Q: A tryptophan, the bulkiest of side chains, sits on a helix at the site in question. The target is a PIN domain-containing protein from Brevundimonas, possibly just one domain of it.

Target sequence: MVKTVTVDASAATSWLFPSQATKAADAFLTSREPRRLIAPSVFAWEVGNQILRRARHGRLPLSIMLQDLRILEVDILPPPSGEAVLTSIETALASGLSLFDNAYLQLCAAERAALASRDADLLHAAHLAGVETFDLRDPSS

The binder is a nanobody, numbered sequentially along its chain rather than by an antibody scheme.

Starting sequence: QVQLQESGGGLVQAGGSLRLSCAASGSNIDDARMGWYRQAPGKQREFVAISTDRYPRAAGSVKGRFTISRDNAKNTVYLQMNSLEPEDTAVYYCNVLVGSKQYWGQGTQVTVSA

Here is the predicted structure of the unmutated complex.
């Protein structure tokens, strides 16, 4: 059985940008266990904005960053309806997360997926919700 | 300025193995991102495997069957292909990224017969 894992922008940027690399994130990608990587639609906006910023400052070529993102093979799922987003405000309020961060947990629940992230608050919220986590931070950070 | 020479392609029966080689000249590849892509007739070129100093990665369709490795002393990257299937039939291209510039080989044909 292939494990489905939701990745957030903090996970993706560790793989795309050398300055944000961690050993835990690299070990996650080199694992021999088959994994299907998924993300909610907000992921594309968050990662896209990070790529855009770096392209503007000349740190990495745009075409290279786009190629590297495609190599990750993250399945970015369709956006929810606007009404579904508005309906989720109560859930976000209860969890103490932004509406964007809550989208990741909702996807984990819908897809029965684990979460891989470097975001401490998101990892904590996932743990409280009974979602399996892959903490991609290095231990000494 | 970087020249790439692929070799090791050919005809093999399903279930067989091949090892592709890509020798680089004109620049040192120790820090380079090196990889393999393939293109079947009528399809877009697709990612097969990549090796960097941080992490190797293979496409999901070949994970567990194909292994990328490098020999920096020979300035060469390899693709070990095991358990080959007819769907693996394609022209395989070596790709090297040095700094911000990509280089491509001429390609080597791999044909897997039933």
């Amino acid at each position: 059985m292939v494990k489905t894992v939701t990745v957030d922008a903090s996970a993706a940027t560790s793989w795309l940008f050398p300055s944000q690399a961690t050993k835990a994130a690299d070990a996650f990608l080199t694992s021999r266990e088959p994994r299907r990587l998924i993300a909610p639609s907000v992921f594309a906006w968050e990662v896209g904005n990070q790529i855009l910023r770096r392209a503007r400052h000349g740190r990495l070529p745009l075409s290279i960053m786009l190629q590297d993102l495609r190599i990750l093979e993250v399945d970015i799922l369709p956006p929810p309806s606007g009404e579904a987003v508005l309906t989720s405000i109560e859930t976000a309020l209860a969890s103490g997360l932004s509406l964007f961060d809550n989208a990741y947990l909702q996807l984990c629940a819908a897809e029965r997926a684990a979460l891989a992230s470097r975001d401490a608050d998101l990892l904590h919220a996932a743990h409280l919700a009974g979602v399996e986590t892959f903490d991609l931070r290095d231990p000494s950070s | 300025q970087v020249q790439l020479q692929e070799s090791g392609g050919g005809l093999v029966q399903a279930g067989g193995s091949l090892r592709l080689s890509c020798a680089a000249s004109g620049s040192n590849i120790d820090d380079a991102r090196m990889g393999w892509y393939r293109q079947a007739p009528g399809k877009q070129r697709e990612f097969v495997a990549i090796s960097t100093d941080r992490y190797p990665r293979a496409a999901g369709s070949v994970k567990g069957r194909f292994t990328i490795s490098r020999d920096n002393a020979k300035n060469t990257v390899y693709l070990q292909m095991n358990s080959l299937e007819p769907e693996d039939t394609a022209v395989y291209y070596c790709n090297v990224l040095v700094g911000s510039k990509q280089y491509w080989g001429q390609g080597t044909q791999v044909t897997v017969s039933a």

What surrounds that tryptophan?

A: Around the target's Trp15, helices supply greasy residues such as Leu29, Ile64 and Ile71, polar Ser63 and Gln67, and acidic Asp26 and Asp68. A loop runs from Gly58 to Pro61. All structures and outcomes here are computed, not measured. Each step edits the nanobody and is compared with the reference, the best design so far. The starting design, which has no reliable pose, is the first reference.

Q: What comes of arginine 33 to asparagine in CDR1, with arginine 54 to asparagine and tyrosine 55 to arginine in CDR2?

A: The variant ranks lower, and the reference stays. Neither design settles convincingly on the target, so contacts cannot explain the difference.

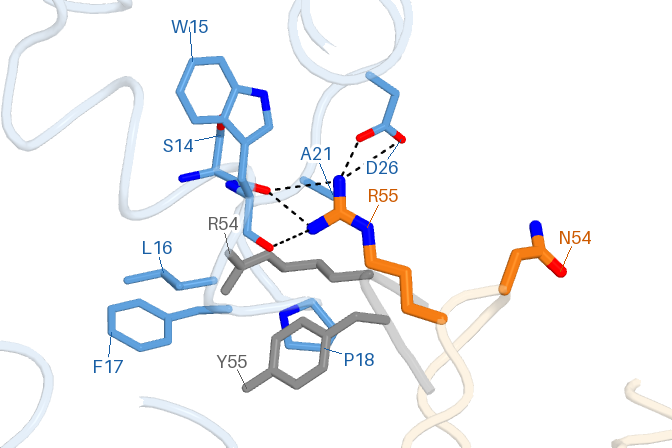
Tyrosine 55 to arginine and arginine 54 to asparagine near target Trp15 and Asp26, with the old binder overlaid on the new pose, old side chains gray, new ones orange and target residues blue. Each close-up shows one of several predicted models, with close polar atoms joined by dashes; the text counts only contacts that most of the models share.

Q: What about arginine 57 to leucine in CDR2, with leucine 97 to proline and glutamine 102 to glutamate in CDR3?

A: Predicted affinity rises, and this becomes the reference. A pose emerges in which Leu57 rests against the target's Ile71 and Pro97 against its Ile64, while Glu102 finds no lasting partner. Matching nonpolar side chains to those isoleucines plausibly helps, though the three edits share the credit.

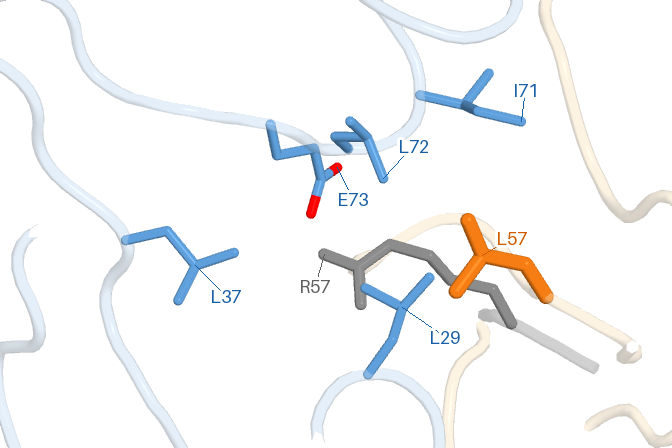
Arginine 57 to leucine beside target Leu29 and Ile71.

Q: And glutamate 102 to tyrosine on its own?

A: It ranks higher and is carried forward. Where the glutamate had no steady contact, the tyrosine lies against the target's Ile64 and Gln67, probably because its broad ring can cover that helix surface. The backbone of the binder's Ser100 also gains a hydrogen bond to the target's Ser63.

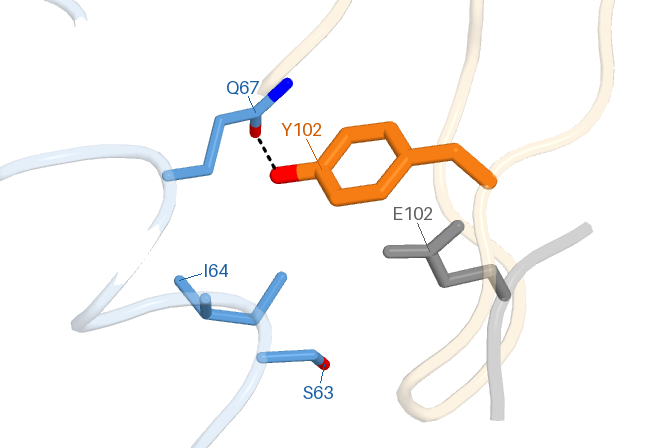
Glutamate 102 to tyrosine beside target Ser63, Ile64 and Gln67.

Q: How does the design fare with aspartate 31 to asparagine in CDR1, alanine 58 to tyrosine in CDR2 and serine 100 to glycine in CDR3?

A: Predicted affinity falls, so the reference holds. Binder positions 31 and 58 have no steady contact before or after, and Gly100 keeps the backbone bond to the target's Ser63. Elsewhere, the binder's Tyr37 gains packing against target Gln67, but its Arg54 and Lys63 lose hydrogen bonds to the target backbone at Trp15 and Leu29, respectively. Those indirect losses may explain the fall.

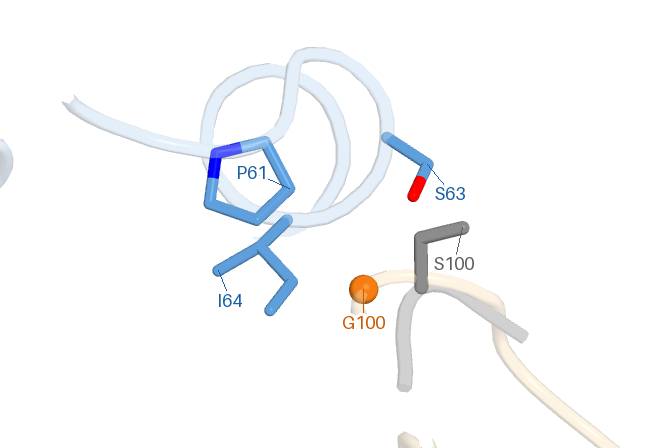
Serine 100 to glycine near target Pro61, Ser63 and Ile64.

Q: Take arginine 33 to threonine, arginine 54 to phenylalanine and tyrosine 102 to phenylalanine. What happens?

A: This ranks far lower and is dropped. In the reference, Arg33 forms a salt bridge with the target's Asp68. Arg54 forms another with target Asp26, touches Ala21 and hydrogen-bonds to the backbone of Ser14 and Trp15. The variant has no dependable pose, and removing both positive partners for those aspartates is a likelier cause than losing the hydroxyl of Tyr102.

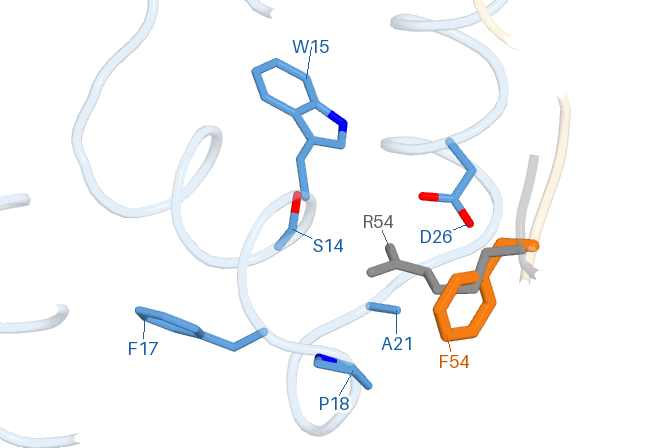
Arginine 54 to phenylalanine, overlaid on the earlier pose near target Ser14, Trp15 and Asp26.

Q: What of arginine 54 to lysine, leucine 57 to histidine and tyrosine 102 to phenylalanine?

A: Predicted affinity falls sharply, the pose becomes uncertain and the reference stays. Lysine keeps the charge but lacks arginine's flat, branched tip, which can donate hydrogen bonds in several directions. Histidine puts a polar ring where Leu57 meets the target's Leu29 and Ile71. Either could hurt, as could the edit at 102.

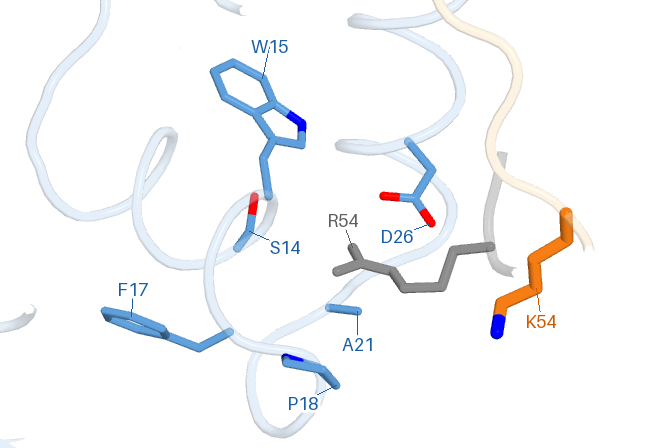
Arginine 54 to lysine, overlaid on the earlier pose near target Ser14, Trp15 and Asp26.

Q: How about aspartate 31 to asparagine with tyrosine 102 to glutamate?

A: The pair ranks lower and is set aside. Position 31 still has no steady contact. The ring's packing against target Ile64 and Gln67 disappears, along with the bond from Ser100 to target Ser63, undoing the earlier gain. A new hydrogen bond from Arg33 to target Gln67 apparently does not compensate.

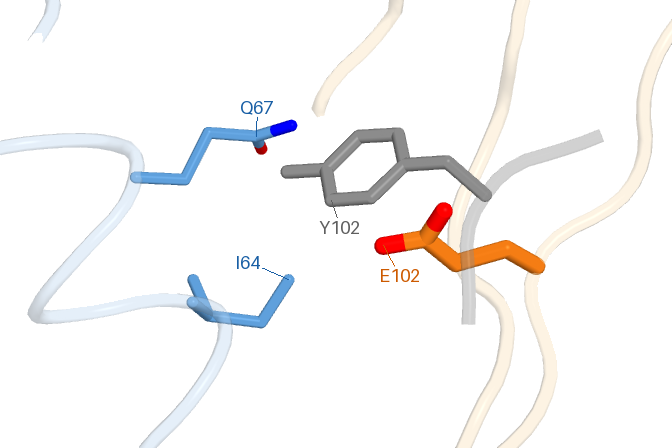
Tyrosine 102 to glutamate beside target Ile64 and Gln67.

Q: Next come arginine 54 to leucine, tyrosine 55 to serine and proline 97 to threonine. Where do they lead?

A: To a steep fall in predicted affinity and no trustworthy pose, so none is kept. In the reference, Tyr55 hydrogen-bonds to the backbone of target Trp15 and lies against Asp26, Leu29 and Thr30. Serine is probably too short for that, and leucine cannot replace Arg54's salt bridge. Pro97 only grazes target Ile64 here, though its rigid ring may shape CDR3.

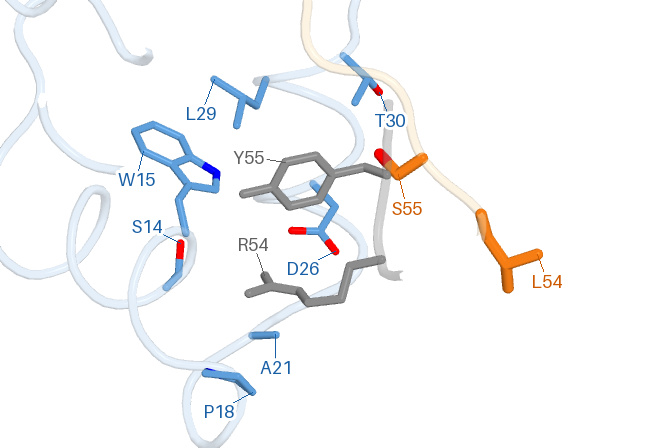
Arginine 54 to leucine and tyrosine 55 to serine, overlaid on the earlier pose near target Trp15, Asp26 and Leu29.

Q: And leucine 57 to asparagine, serine 100 to asparagine and tyrosine 102 to glutamate?

A: The result ranks far lower, leaving the reference unchanged. No clear pose remains. Glutamate at 102 has been compatible with a pose before, so suspicion falls more on the asparagines. Asn57 would offer a polar amide to the target's greasy Leu29 and Ile71, while Asn100 might disturb the backbone bond to its Ser63.

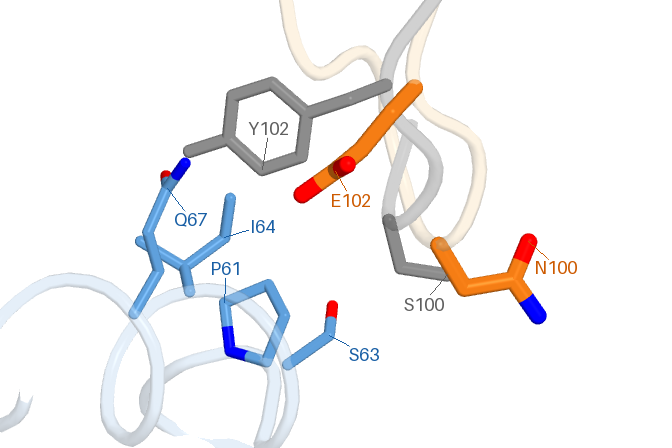
Tyrosine 102 to glutamate and serine 100 to asparagine, overlaid on the earlier pose near target Ser63, Ile64 and Gln67.

Q: What follows from proline 56 to isoleucine in CDR2, with lysine 101 to threonine and tyrosine 102 to glutamate in CDR3?

A: Predicted affinity rises, making this the reference. Glu102 now hydrogen-bonds to the target's Ser63 and Gln67 and nestles against its Pro61 and Ile64. Thr101 brushes target Pro61, which the lysine did not, while Ile56 gives up the proline's faint contact with target Thr30.

The binder's Pro97, Ser100 and Arg54 gain packing against target Pro61, Gly58 and Asp26, respectively. Its Gly60, Lys63 and Ser100 lose hydrogen bonds to target Glu73, Leu29 and Ser63. Since glutamate alone does worse than tyrosine at 102, the accompanying edits probably reposition the loops so that it can reach polar partners.

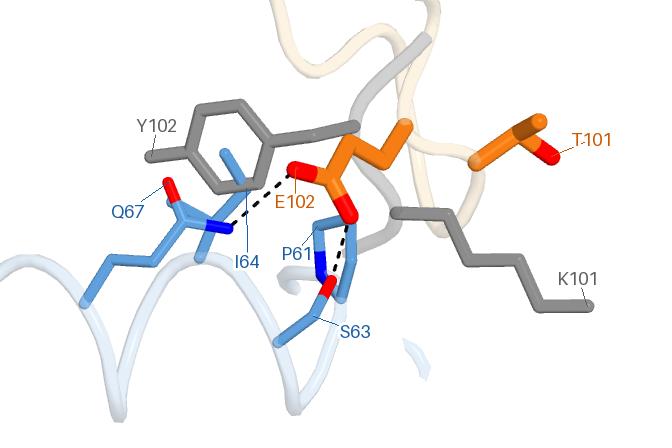
Tyrosine 102 to glutamate and lysine 101 to threonine near target Pro61, Ser63 and Gln67, with the old binder overlaid on the new pose.

Q: What do arginine 54 to valine, tyrosine 55 to phenylalanine and proline 97 to threonine do?

A: They rank far lower and are discarded. The pose is no longer well defined. Valine cannot pair with the target's Asp26, phenylalanine lacks a hydroxyl to offer the backbone of its Trp15, and threonine replaces a ring seated against its Pro61 and Ile64. The three effects cannot be separated.

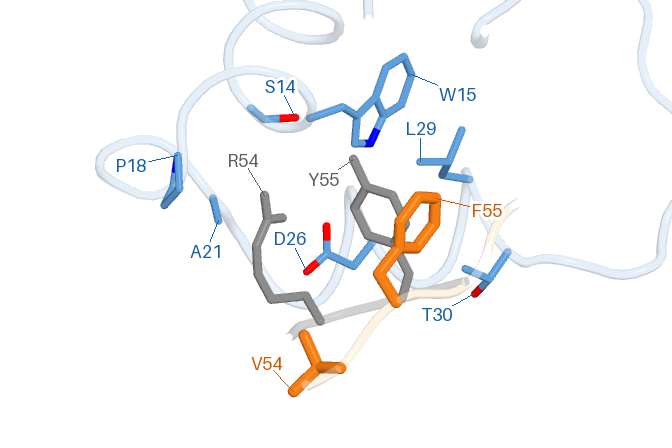
Tyrosine 55 to phenylalanine and arginine 54 to valine, overlaid on the earlier pose near target Trp15, Asp26 and Leu29.

Q: And tyrosine 55 to aspartate with leucine 57 to isoleucine?

A: Down goes predicted affinity, by a wide margin, and the reference stands. There is no credible pose. Aspartate removes the ring and would put a negative charge near the target's Asp26, which seems the larger insult. Isoleucine stays greasy, but its different branching may fit target Leu29 less well.

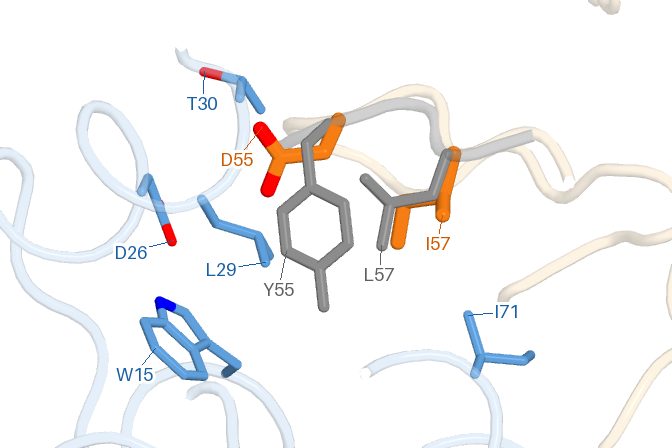
Tyrosine 55 to aspartate and leucine 57 to isoleucine, overlaid on the earlier pose near target Asp26, Leu29 and Ile71.

Q: What about methionine 34 to valine in CDR1 with serine 100 to glycine?

A: This ranks higher and takes over as the reference. Position 34 has no steady target contact either way. Ser100 leaned on target Gly58, whereas Gly100 skims the whole target loop from Gly58 to Pro61. Glycine's flexibility may let CDR3 follow that loop, but it also appears in an earlier, lower-ranked variant, and Val34 could act from within the nanobody.

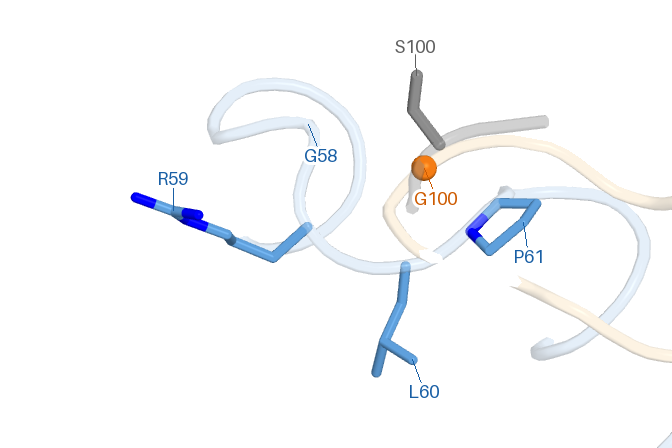
Serine 100 to glycine beside target Gly58, Arg59, Leu60 and Pro61.

Q: How do arginine 54 to phenylalanine, glycine 99 to lysine and threonine 101 to valine fare?

A: Predicted affinity falls heavily, with no reliable pose, and the edits are dropped. Phenylalanine can supply neither the salt bridge to target Asp26 nor the side-chain hydrogen bond to the backbone of Ser14. Gly99 lightly touches the target's Arg59, Leu60 and Pro61, where a long, positive lysine might be crowded or repelled. Valine alters only a slight contact with target Pro61.

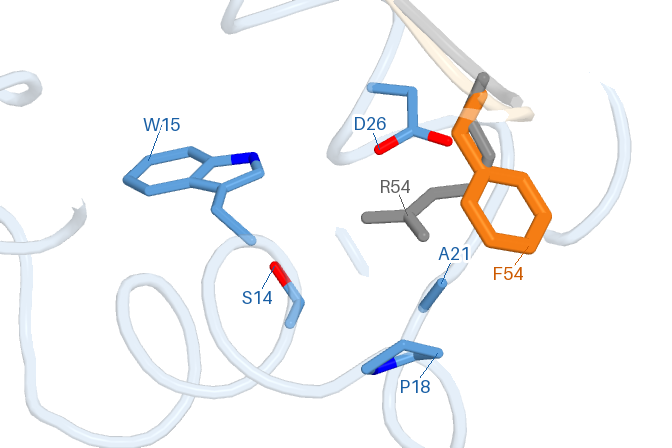
Arginine 54 to phenylalanine, overlaid on the earlier pose near target Ser14, Ala21 and Asp26.

Q: And aspartate 31 to asparagine with isoleucine 56 to threonine?

A: The variant ranks far lower, so the reference remains. Position 31 again has no steady contact, and Thr56 grazes target Thr30 just as Ile56 does in the reference. Glu102 loses its packing against target Pro61, but that hardly explains so large a fall.

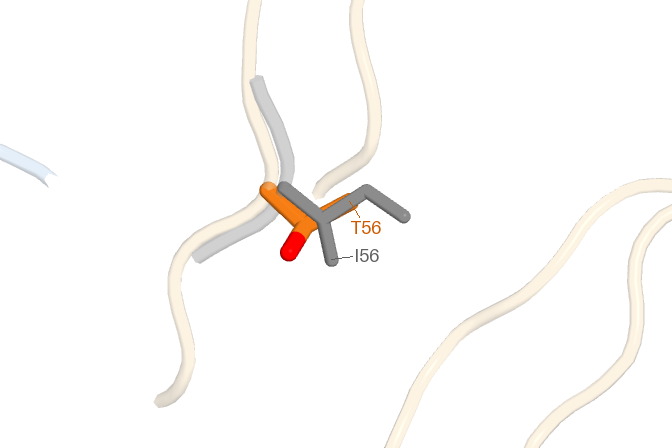
Isoleucine 56 to threonine, with no target residue close enough to draw.

Q: What about alanine 32 to glycine in CDR1 with isoleucine 56 to threonine?

A: Predicted affinity falls, and neither edit is kept. Position 32 has no steady contact before or after, and the light touch on target Thr30 persists. The contacts offer no explanation, although Thr56 is common to this step and the previous one.

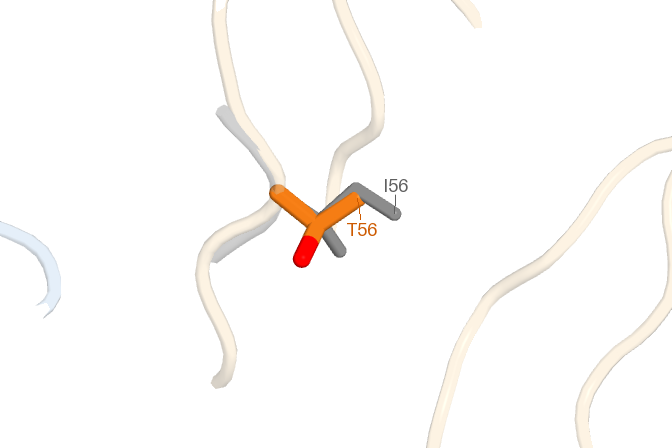
Isoleucine 56 to threonine, with no target residue within drawing range.

Q: Which design is best overall?

A: The one from the step combining methionine 34 to valine with serine 100 to glycine. It also carries Ile56, Leu57, Pro97, Thr101 and Glu102. It ranks far higher than the start, and its predicted interface is moderately confident.

Final sequence: QVQLQESGGGLVQAGGSLRLSCAASGSNIDDARVGWYRQAPGKQREFVAISTDRYILAAGSVKGRFTISRDNAKNTVYLQMNSLEPEDTAVYYCNVPVGGTEYWGQGTQVTVSA

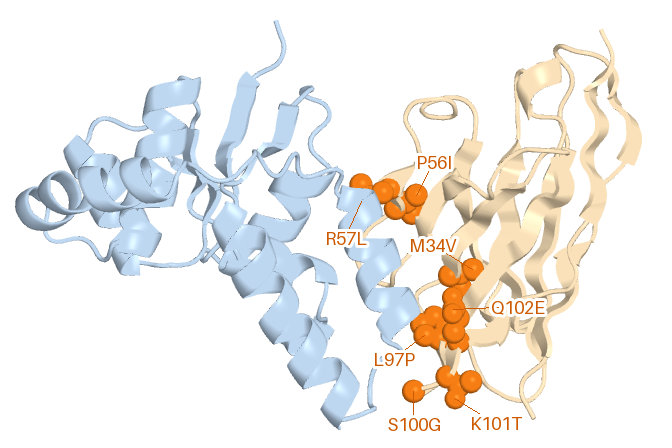
The whole final complex, with the target pale blue, the binder pale orange and side chains that differ from the start as orange spheres.

Q: So what does this target want from a binder?

A: The predictions favor arginines facing its two aspartates: Arg33 for Asp68, and Arg54 for Asp26 and the nearby backbone. Beside them they favor Tyr55, whose ring covers target Asp26, Leu29 and Thr30 while it hydrogen-bonds to the backbone of Trp15.

The greasy patches take nonpolar partners: Leu57 on target Leu29, Phe47 and Ile50 on target Ile71, and Pro97 on target Pro61 and Ile64. The target's Gln67 takes hydrogen bonds from the binder's Tyr37, Asn95 and Glu102, the last also reaching target Ser63. Position 102 depends on context, favoring tyrosine at first, while glutamate works alongside Ile56 and Thr101. Glycines at 99 and 100 appear to suit the target's loop.

The predictions disfavor replacing Arg54 or Tyr55, even conservatively, and putting polar residues at 57. Asn31, Thr56 and Thr97 also appear only in lower-ranked variants. All of these come bundled with other edits, so they are warnings from a pattern rather than isolated effects.